# Nanobody substitutions against an Ensifer DUF4180 domain-containing protein

Target sequence: MEQLVEIGNTRVLRCADEGGLLRVAGDANDFLGDAWAHSADMLAIPVTRLGPDFLNLSTRVAGEVFQKFVNYRMKCAIVGDISGALESSKALGDFVRETNKGNALWFVHDFDALRLKLASAA

Starting nanobody, numbered sequentially along the chain: DVQLVESGGGLVQAGGSLRLSCAASGFTFSDYNMYWGRQAPGKGREWVSGIIPIDDLAAYASSVKGRFTISRDNAKNTLYLQMNNLKPEDTALYYCVKSESSNVSISPLRRAAPYWGQGTQVTVSS

Computed backbone of the complex, before any changes:
């Protein structure tokens, strides 16, 4: 079950572990719709909600999805273990390192890590 | 001036369906977020669903998600709400609502919007 969690000044919609997958850019609209319904500032999307090709940067799925979130000023955190994908993709590793320096899109190991990252930014 | 005219309400048995329409005029319909709200007897107004002008992004209250579908026809300046598997708790006066701003954004749906229609009554019998 999805849950709205306030962390500092950020209203985070913690998406459910089960549900529709984020396979293509069009799927982002379901997540954005849920965020809109909860008045969320940030989506926390578990890795279990990612389509099988999402972390393959050559497919451009992740880039198109994240661009859509940016267009609607929706911050995003991908929550969970992606170490397998990182082992097979230097490009993904570079992307994760760079985007984690910003404030729009983060990759974190679990929701507690997200809480800490948001609390230190407050 | 902005006018929002709802229609399509009525009496229906539980499990039934209705399609609401809202004819809009007095503004450039295709530039604005549109919403459905409702007010059940003895309760305050609640939002039901919203849709932005750009394809496929819509939001639903948890009580109606999976049963109701919001849509719009920008060529006809008309907003729709398809209501399936209706329940007695869906009984309410349903309002068409226009956003205040023409900026396409996913603003909080709970903010007061200045432009509400007169409403169309939906009554679901058990």
């Amino acid at each position: 079950m999805e849950q709205l969690v306030e962390i500092g000044n950020t209203r985070v919609l913690r998406c459910a572990d089960e549900g529709g997958l984020l396979r293509v850019a069009g799927d982002a609209n379901d997540f954005l719709g849920d965020a809109w319904a909860h008045s969320a500032d940030m989506l926390a999307i578990p890795v279990t909600r990612l389509g099988p090709d999402f972390l393959n940067l050559s497919t451009r799925v992740a880039g198109e999805v994240f661009q859509k979130f940016v267009n609607y000023r929706m911050k995003c955190a991908i929550v969970g273990d992606i170490s397998g994908a990182l082992e097979s993709s230097k490009a993904l590793g570079d992307f994760v390192r760079e985007t984690n320096k910003g404030n729009a899109l983060w990759f974190v190991h679990d929701f507690d890590a997200l809480r800490l990252k948001l609390a230190s930014a407050a | 001036d902005v006018q929002l005219v709802e229609s399509g309400g009525g009496l229906v048995q539980a499990g039934g369906s209705l399609r609401l329409s809202c004819a809009a005029s007095g503004f450039t319909f295709s530039d604005y977020n549109m919403y459905w709200g409702r007010q059940a007897p003895g309760k305050g107004r609640e939002w039901v669903s919203g849709i932005i002008p750009i394809d496929d992004l819509a939001a639903y209250a948890s009580s109606v998600k999976g049963r109701f579908t919001i849509s719009r026809d920008n060529a006809k300046n008309t907003l729709y709400l398809q209501m399936n598997n209706l329940k007695p708790e869906d009984t309410a006066l349903y309002y068409c609502v226009k956003s205040e701003s023409s900026n396409v954004s996913i603003s909080p749906l709970r903010r007061a919007a200045p432009y509400w229609g007169q409403g169309t009554q939906v009554t679901v019998s058990s």

All structures and binding effects here are computed, reflecting a model's judgment of the interface rather than measurement.

## Mutant 1

Problem: In the starting binder, CDR2's I51 grazes target W36. In CDR3, I106 rests against target L32, W36 and Y72, and S107 makes a backbone hydrogen bond to W36. What do I51->A, I106->V and S107->L do?

Solution: The mutant greatly underperforms in silico and cannot be placed reliably on the target, so contacts offer no explanation. The starting design remains the baseline.

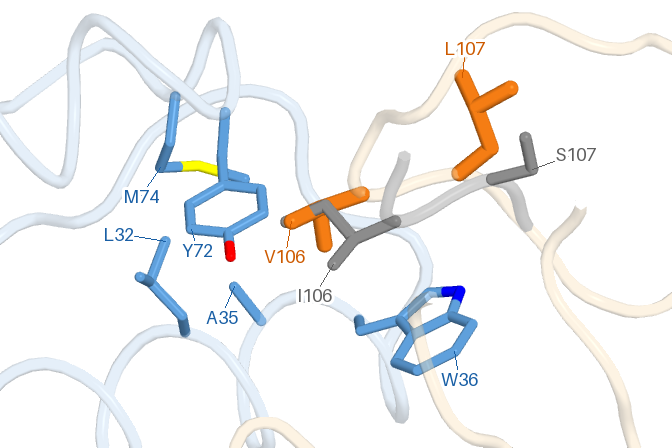
I106->V and S107->L near target L32, W36 and Y72, with old side chains gray, new ones orange and target residues blue. Dashes in these pictures mark polar contacts in a single prediction; the text counts only contacts that most of the models share.

## Mutant 2

Problem: CDR2's L57 lies against target N29, L32, W36 and Y72. How does L57->I fare with I106->L and S107->R?

Solution: Predicted affinity increases, making this the baseline. All three positions keep their partners, though binder L109 loses target W36. The swaps between leucine and isoleucine may fit this largely hydrophobic helical surface better.

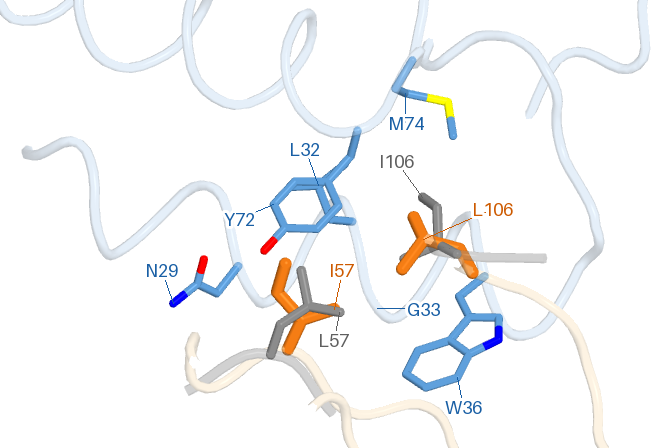
L57->I and I106->L near target L32, W36 and Y72.

## Mutant 3

Problem: Binder G50 brushes target W36, while I52 sits against W36 and Y72. What follows from G50->M and I52->L, with I57->T and R107->I at the contacts just described?

Solution: The mutant is predicted to bind far worse, and the baseline stands. No dependable pose emerges, though crowding at position 50 is conceivable.

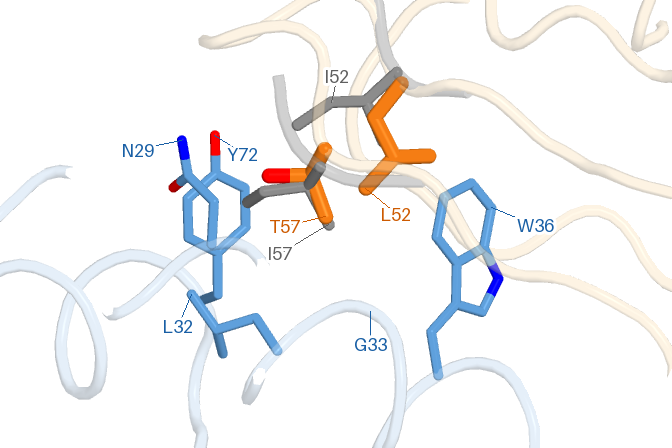
I57->T and I52->L overlaid on the earlier pose, near target L32, W36 and Y72.

## Mutant 4

Problem: Binder A58 skims target G33 and W36, V104 skims Y72, and N103 and A113 have no consistent partner. What about A58->T, N103->G, V104->P and A113->N?

Solution: This mutant outperforms in silico and becomes the baseline. P104 settles against target Y72, T58 stays peripheral, and binder Y35 loses W36. Proline may stiffen CDR3 while offering its ring to the tyrosine, but its contribution is not isolated.

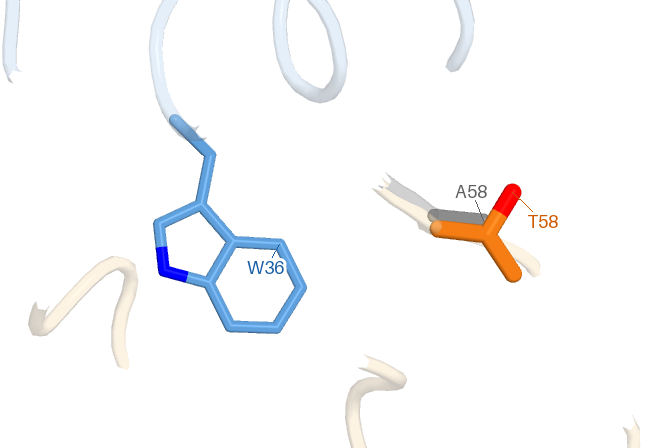
A58->T beside target W36.

## Mutant 5

Problem: Binder I52, I57 and P104 all contact target Y72, and R107 bonds to W36 through the backbone. How do I52->S, I57->K, P104->S and R107->H change things?

Solution: Predicted affinity decreases sharply, so the baseline is kept. The binder's placement is uncertain, but removing so much nonpolar surface plausibly leaves the target's aromatic rings poorly covered.

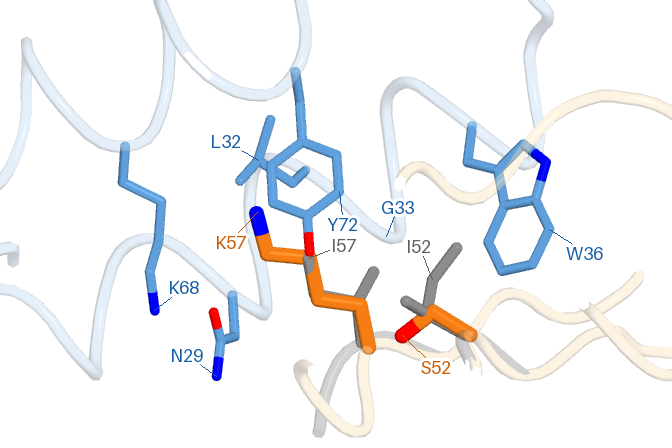
I57->K and I52->S overlaid on the earlier pose, near target W36, K68 and Y72.

## Mutant 6

Problem: Binder T58 lightly touches target G33 and W36, while S99 has no lasting contact. What is the effect of T58->P and S99->V?

Solution: The pair falls far below the baseline in silico and is dropped. Binder L109 regains target W36, but A59 loses A37, and L106 loses a backbone hydrogen bond to W36. Proline may distort the backbone beside A59.

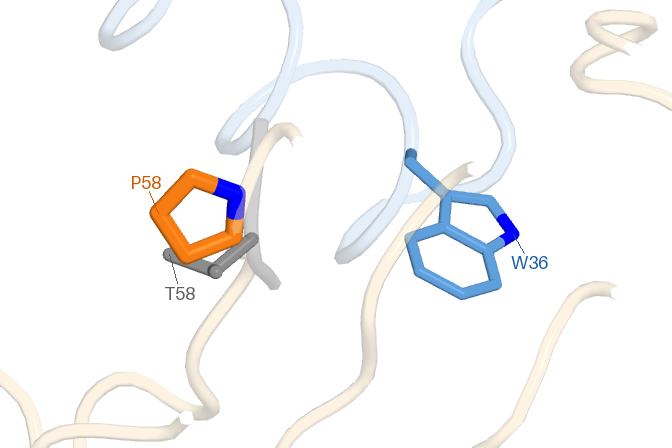
T58->P beside target W36.

## Mutant 7

Problem: Binder D55 hydrogen-bonds to target Y72, A59 nestles against G33, W36 and A37, and P108 grazes W36 and S39. What comes of D55->V, A59->P and P108->V?

Solution: Binding is predicted to be much worse, leaving the baseline unchanged. There is no trustworthy pose to inspect, although valine's side chain cannot replace the aspartate's hydrogen bond.

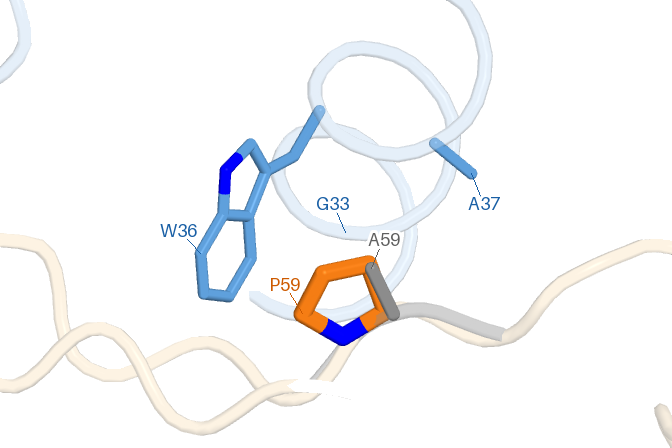
A59->P overlaid on the earlier pose, near target G33, W36 and A37.

## Mutant 8

Problem: Binder D56 brushes target N29, S105 brushes W36 and Y72, and A59 faces the helix at G33, W36 and A37. How do D56->H, A59->Y and S105->L perform?

Solution: They underperform heavily in silico and are discarded. Y59 keeps alanine's partners, L105 reaches target R73, and binder Y35 regains W36, but L106 loses its backbone bond. Tyrosine may be too bulky this close to the helix.

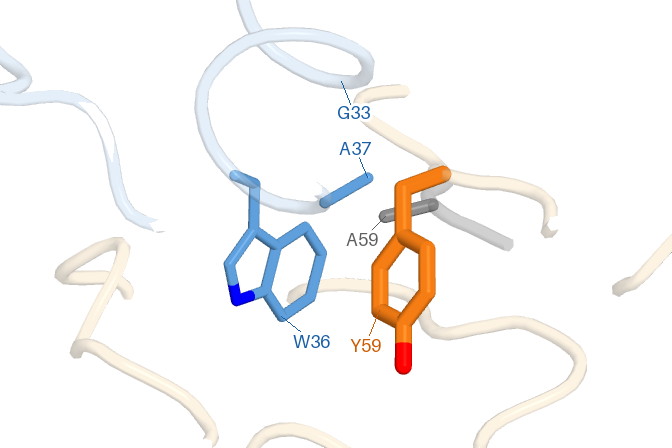
A59->Y against target G33, W36 and A37.

## Mutant 9

Problem: Binder I57 covers target N29, L32, W36 and Y72, while L106 contacts both aromatics and bonds to W36 through the backbone. What if I57->L and L106->I restore the starting residues?

Solution: Predicted affinity decreases, and the baseline holds. L57 keeps the same partners, while I106 keeps both aromatics without the hydrogen bond. Side-chain branching seems to matter, though the effect cannot be assigned to either position alone.

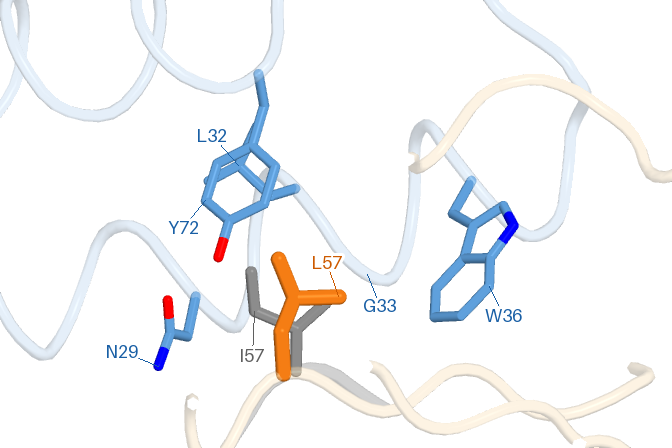
I57->L near target N29, L32, W36 and Y72.

## Mutant 10

Problem: Binder I52 leans on target W36 and Y72, and CDR3's P114 has no stable target contact. What happens with I52->Q and P114->D?

Solution: The mutant is predicted to bind better and takes over as the baseline. Q52 retains both aromatics and L109 regains target W36, although L106 loses its backbone bond. Glutamine's amide may lie well against the rings, or D114, still without a partner, may act indirectly.

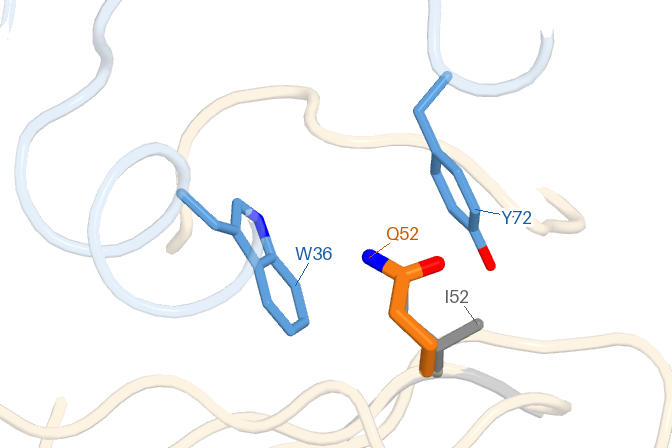
I52->Q beside target W36 and Y72.

## Mutant 11

Problem: Binder D56 skims target N29, A59 meets W36 and A37, and L109 meets W36. What do D56->S, A59->M and L109->I bring?

Solution: Predicted affinity drops steeply, so the baseline stays. S56 and I109 make no consistent contact, and binder D55 loses a salt bridge to target K68, though Y35 regains W36. M59 keeps its partners, but its bulk may displace CDR2.

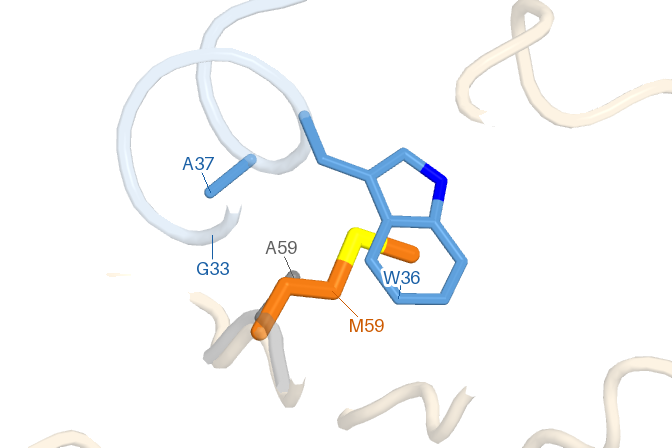
A59->M near target G33, W36 and A37.

## Mutant 12

Problem: Binder N33, in CDR1, touches target W36, as do A59 and R107. I57 now covers target N29, L32 and Y72. How do N33->L, I57->L, A59->V and R107->L compare?

Solution: They greatly underperform in silico and are not kept. The model finds no convincing arrangement, leaving the cause open.

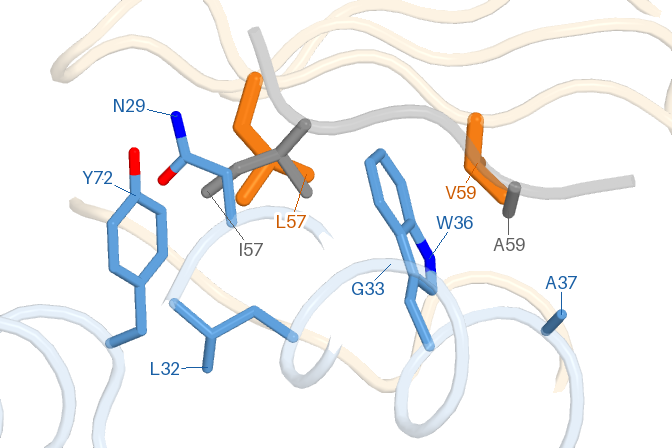
I57->L and A59->V near target L32, W36, A37 and Y72.

## Mutant 13

Problem: Binder I51 and P108 only graze target W36 and S39, respectively. What results from I51->V and P108->N?

Solution: The mutant is predicted to bind worse than the baseline, which remains. V51 keeps its light contact, while N108 loses S39. Losing proline may also loosen CDR3.

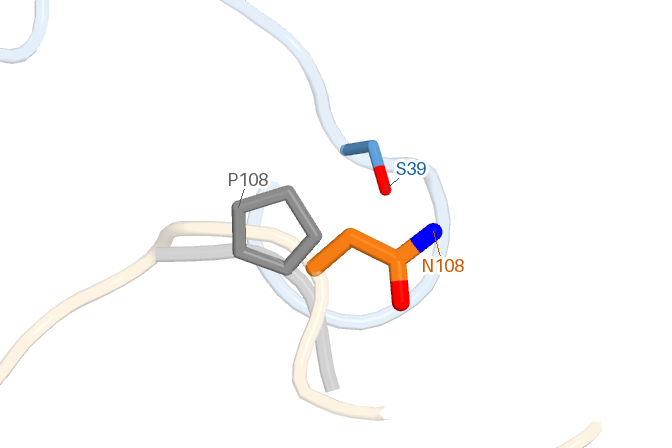
P108->N beside target S39.

## Mutant 14

Problem: Binder G50 and I51 brush target W36, P104 rests on Y72, and L106 contacts both. What do G50->V, I51->W, P104->I and L106->V achieve?

Solution: Predicted affinity decreases greatly, and the baseline is retained. Yet V50 presses on target W36, V106 adds M74, and Q52 gains a hydrogen bond to Y72. These gains do not explain the result, which might reflect strain within CDR2.

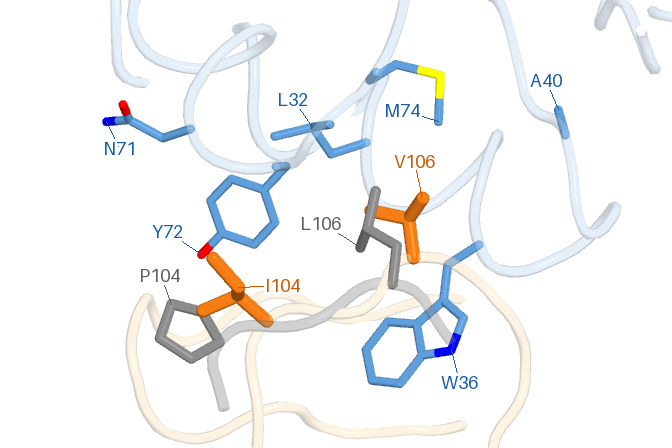
L106->V and P104->I near target W36, Y72 and M74.

## Mutant 15

Problem: Binder Q52 lies against target W36 and Y72, while G50 skims W36 and I54 skims Y72. How do G50->K, Q52->S and I54->L fare?

Solution: Far worse binding is predicted, so the baseline continues. K50 reaches target W36, but S52 hardly meets either ring and L54 loses contact. Binder D56 takes over D55's bonds to target K68 and Y72, and R107 loses its backbone bond, suggesting that the loops shift.

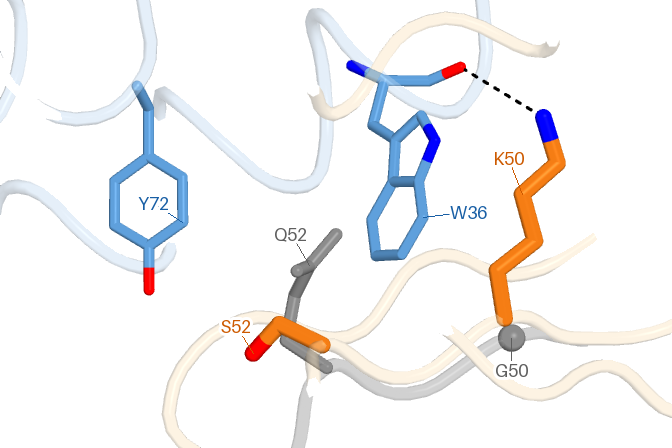
Q52->S and G50->K near target W36 and Y72.

## Mutant 16

Problem: Binder T58 grazes target G33 and W36, P104 contacts Y72, and L106 contacts W36 and Y72. What follows T58->E, P104->M and L106->S?

Solution: The mutant underperforms by a wide margin in silico and is set aside. M104 and S106 keep only faint aromatic contacts, binder L109 loses target W36, and binder R107 approaches the like-charged target R11. Thinner hydrophobic cover and repulsion probably contribute.

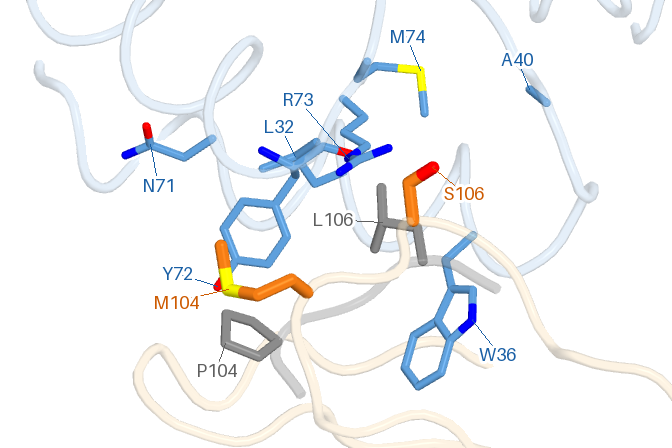
L106->S and P104->M near target W36 and Y72.

## What the predictions favor

The best design is mutant 10, which also carries the substitutions of mutants 2 and 4. It has a confidently modelled interface and is predicted to bind far better than the start.

Final sequence: DVQLVESGGGLVQAGGSLRLSCAASGFTFSDYNMYWGRQAPGKGREWVSGIQPIDDITAYASSVKGRFTISRDNAKNTLYLQMNNLKPEDTALYYCVKSESSGPSLRPLRRANDYWGQGTQVTVSS

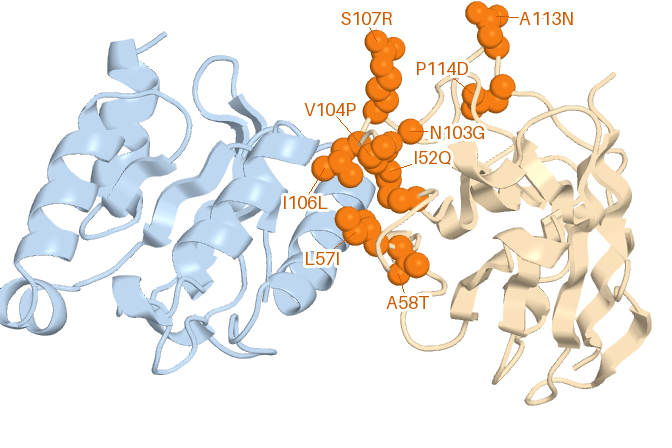
The final complex, with the target pale blue, the binder pale orange and side chains that differ from the start as orange spheres.

The predictions favor a close fit around target W36 and Y72. Binder Q52 and L106 contact both rings, N33 and L109 flank W36, P104 meets Y72, and I57 spans N29, L32 and Y72. Medium-sized aliphatic side chains suit positions 57, 106 and 109, with proline at 104 and room for polar glutamine at 52.

Binder R107 supplies a backbone hydrogen bond to target W36, and framework W47 covers A37. The favored charge pairs are binder D55 with target K68 and binder K65 with target D34, with D55 also hydrogen-bonding to Y72.

Small residues appear best at binder positions 50 and 59, since every mutant enlarging either is predicted to bind far worse. The predictions also discourage serine at 52 or 106, aliphatic residues at 107 and proline at 58. Because substitutions always come in groups, these preferences are inferences, and extra contacts alone do not ensure better predicted binding.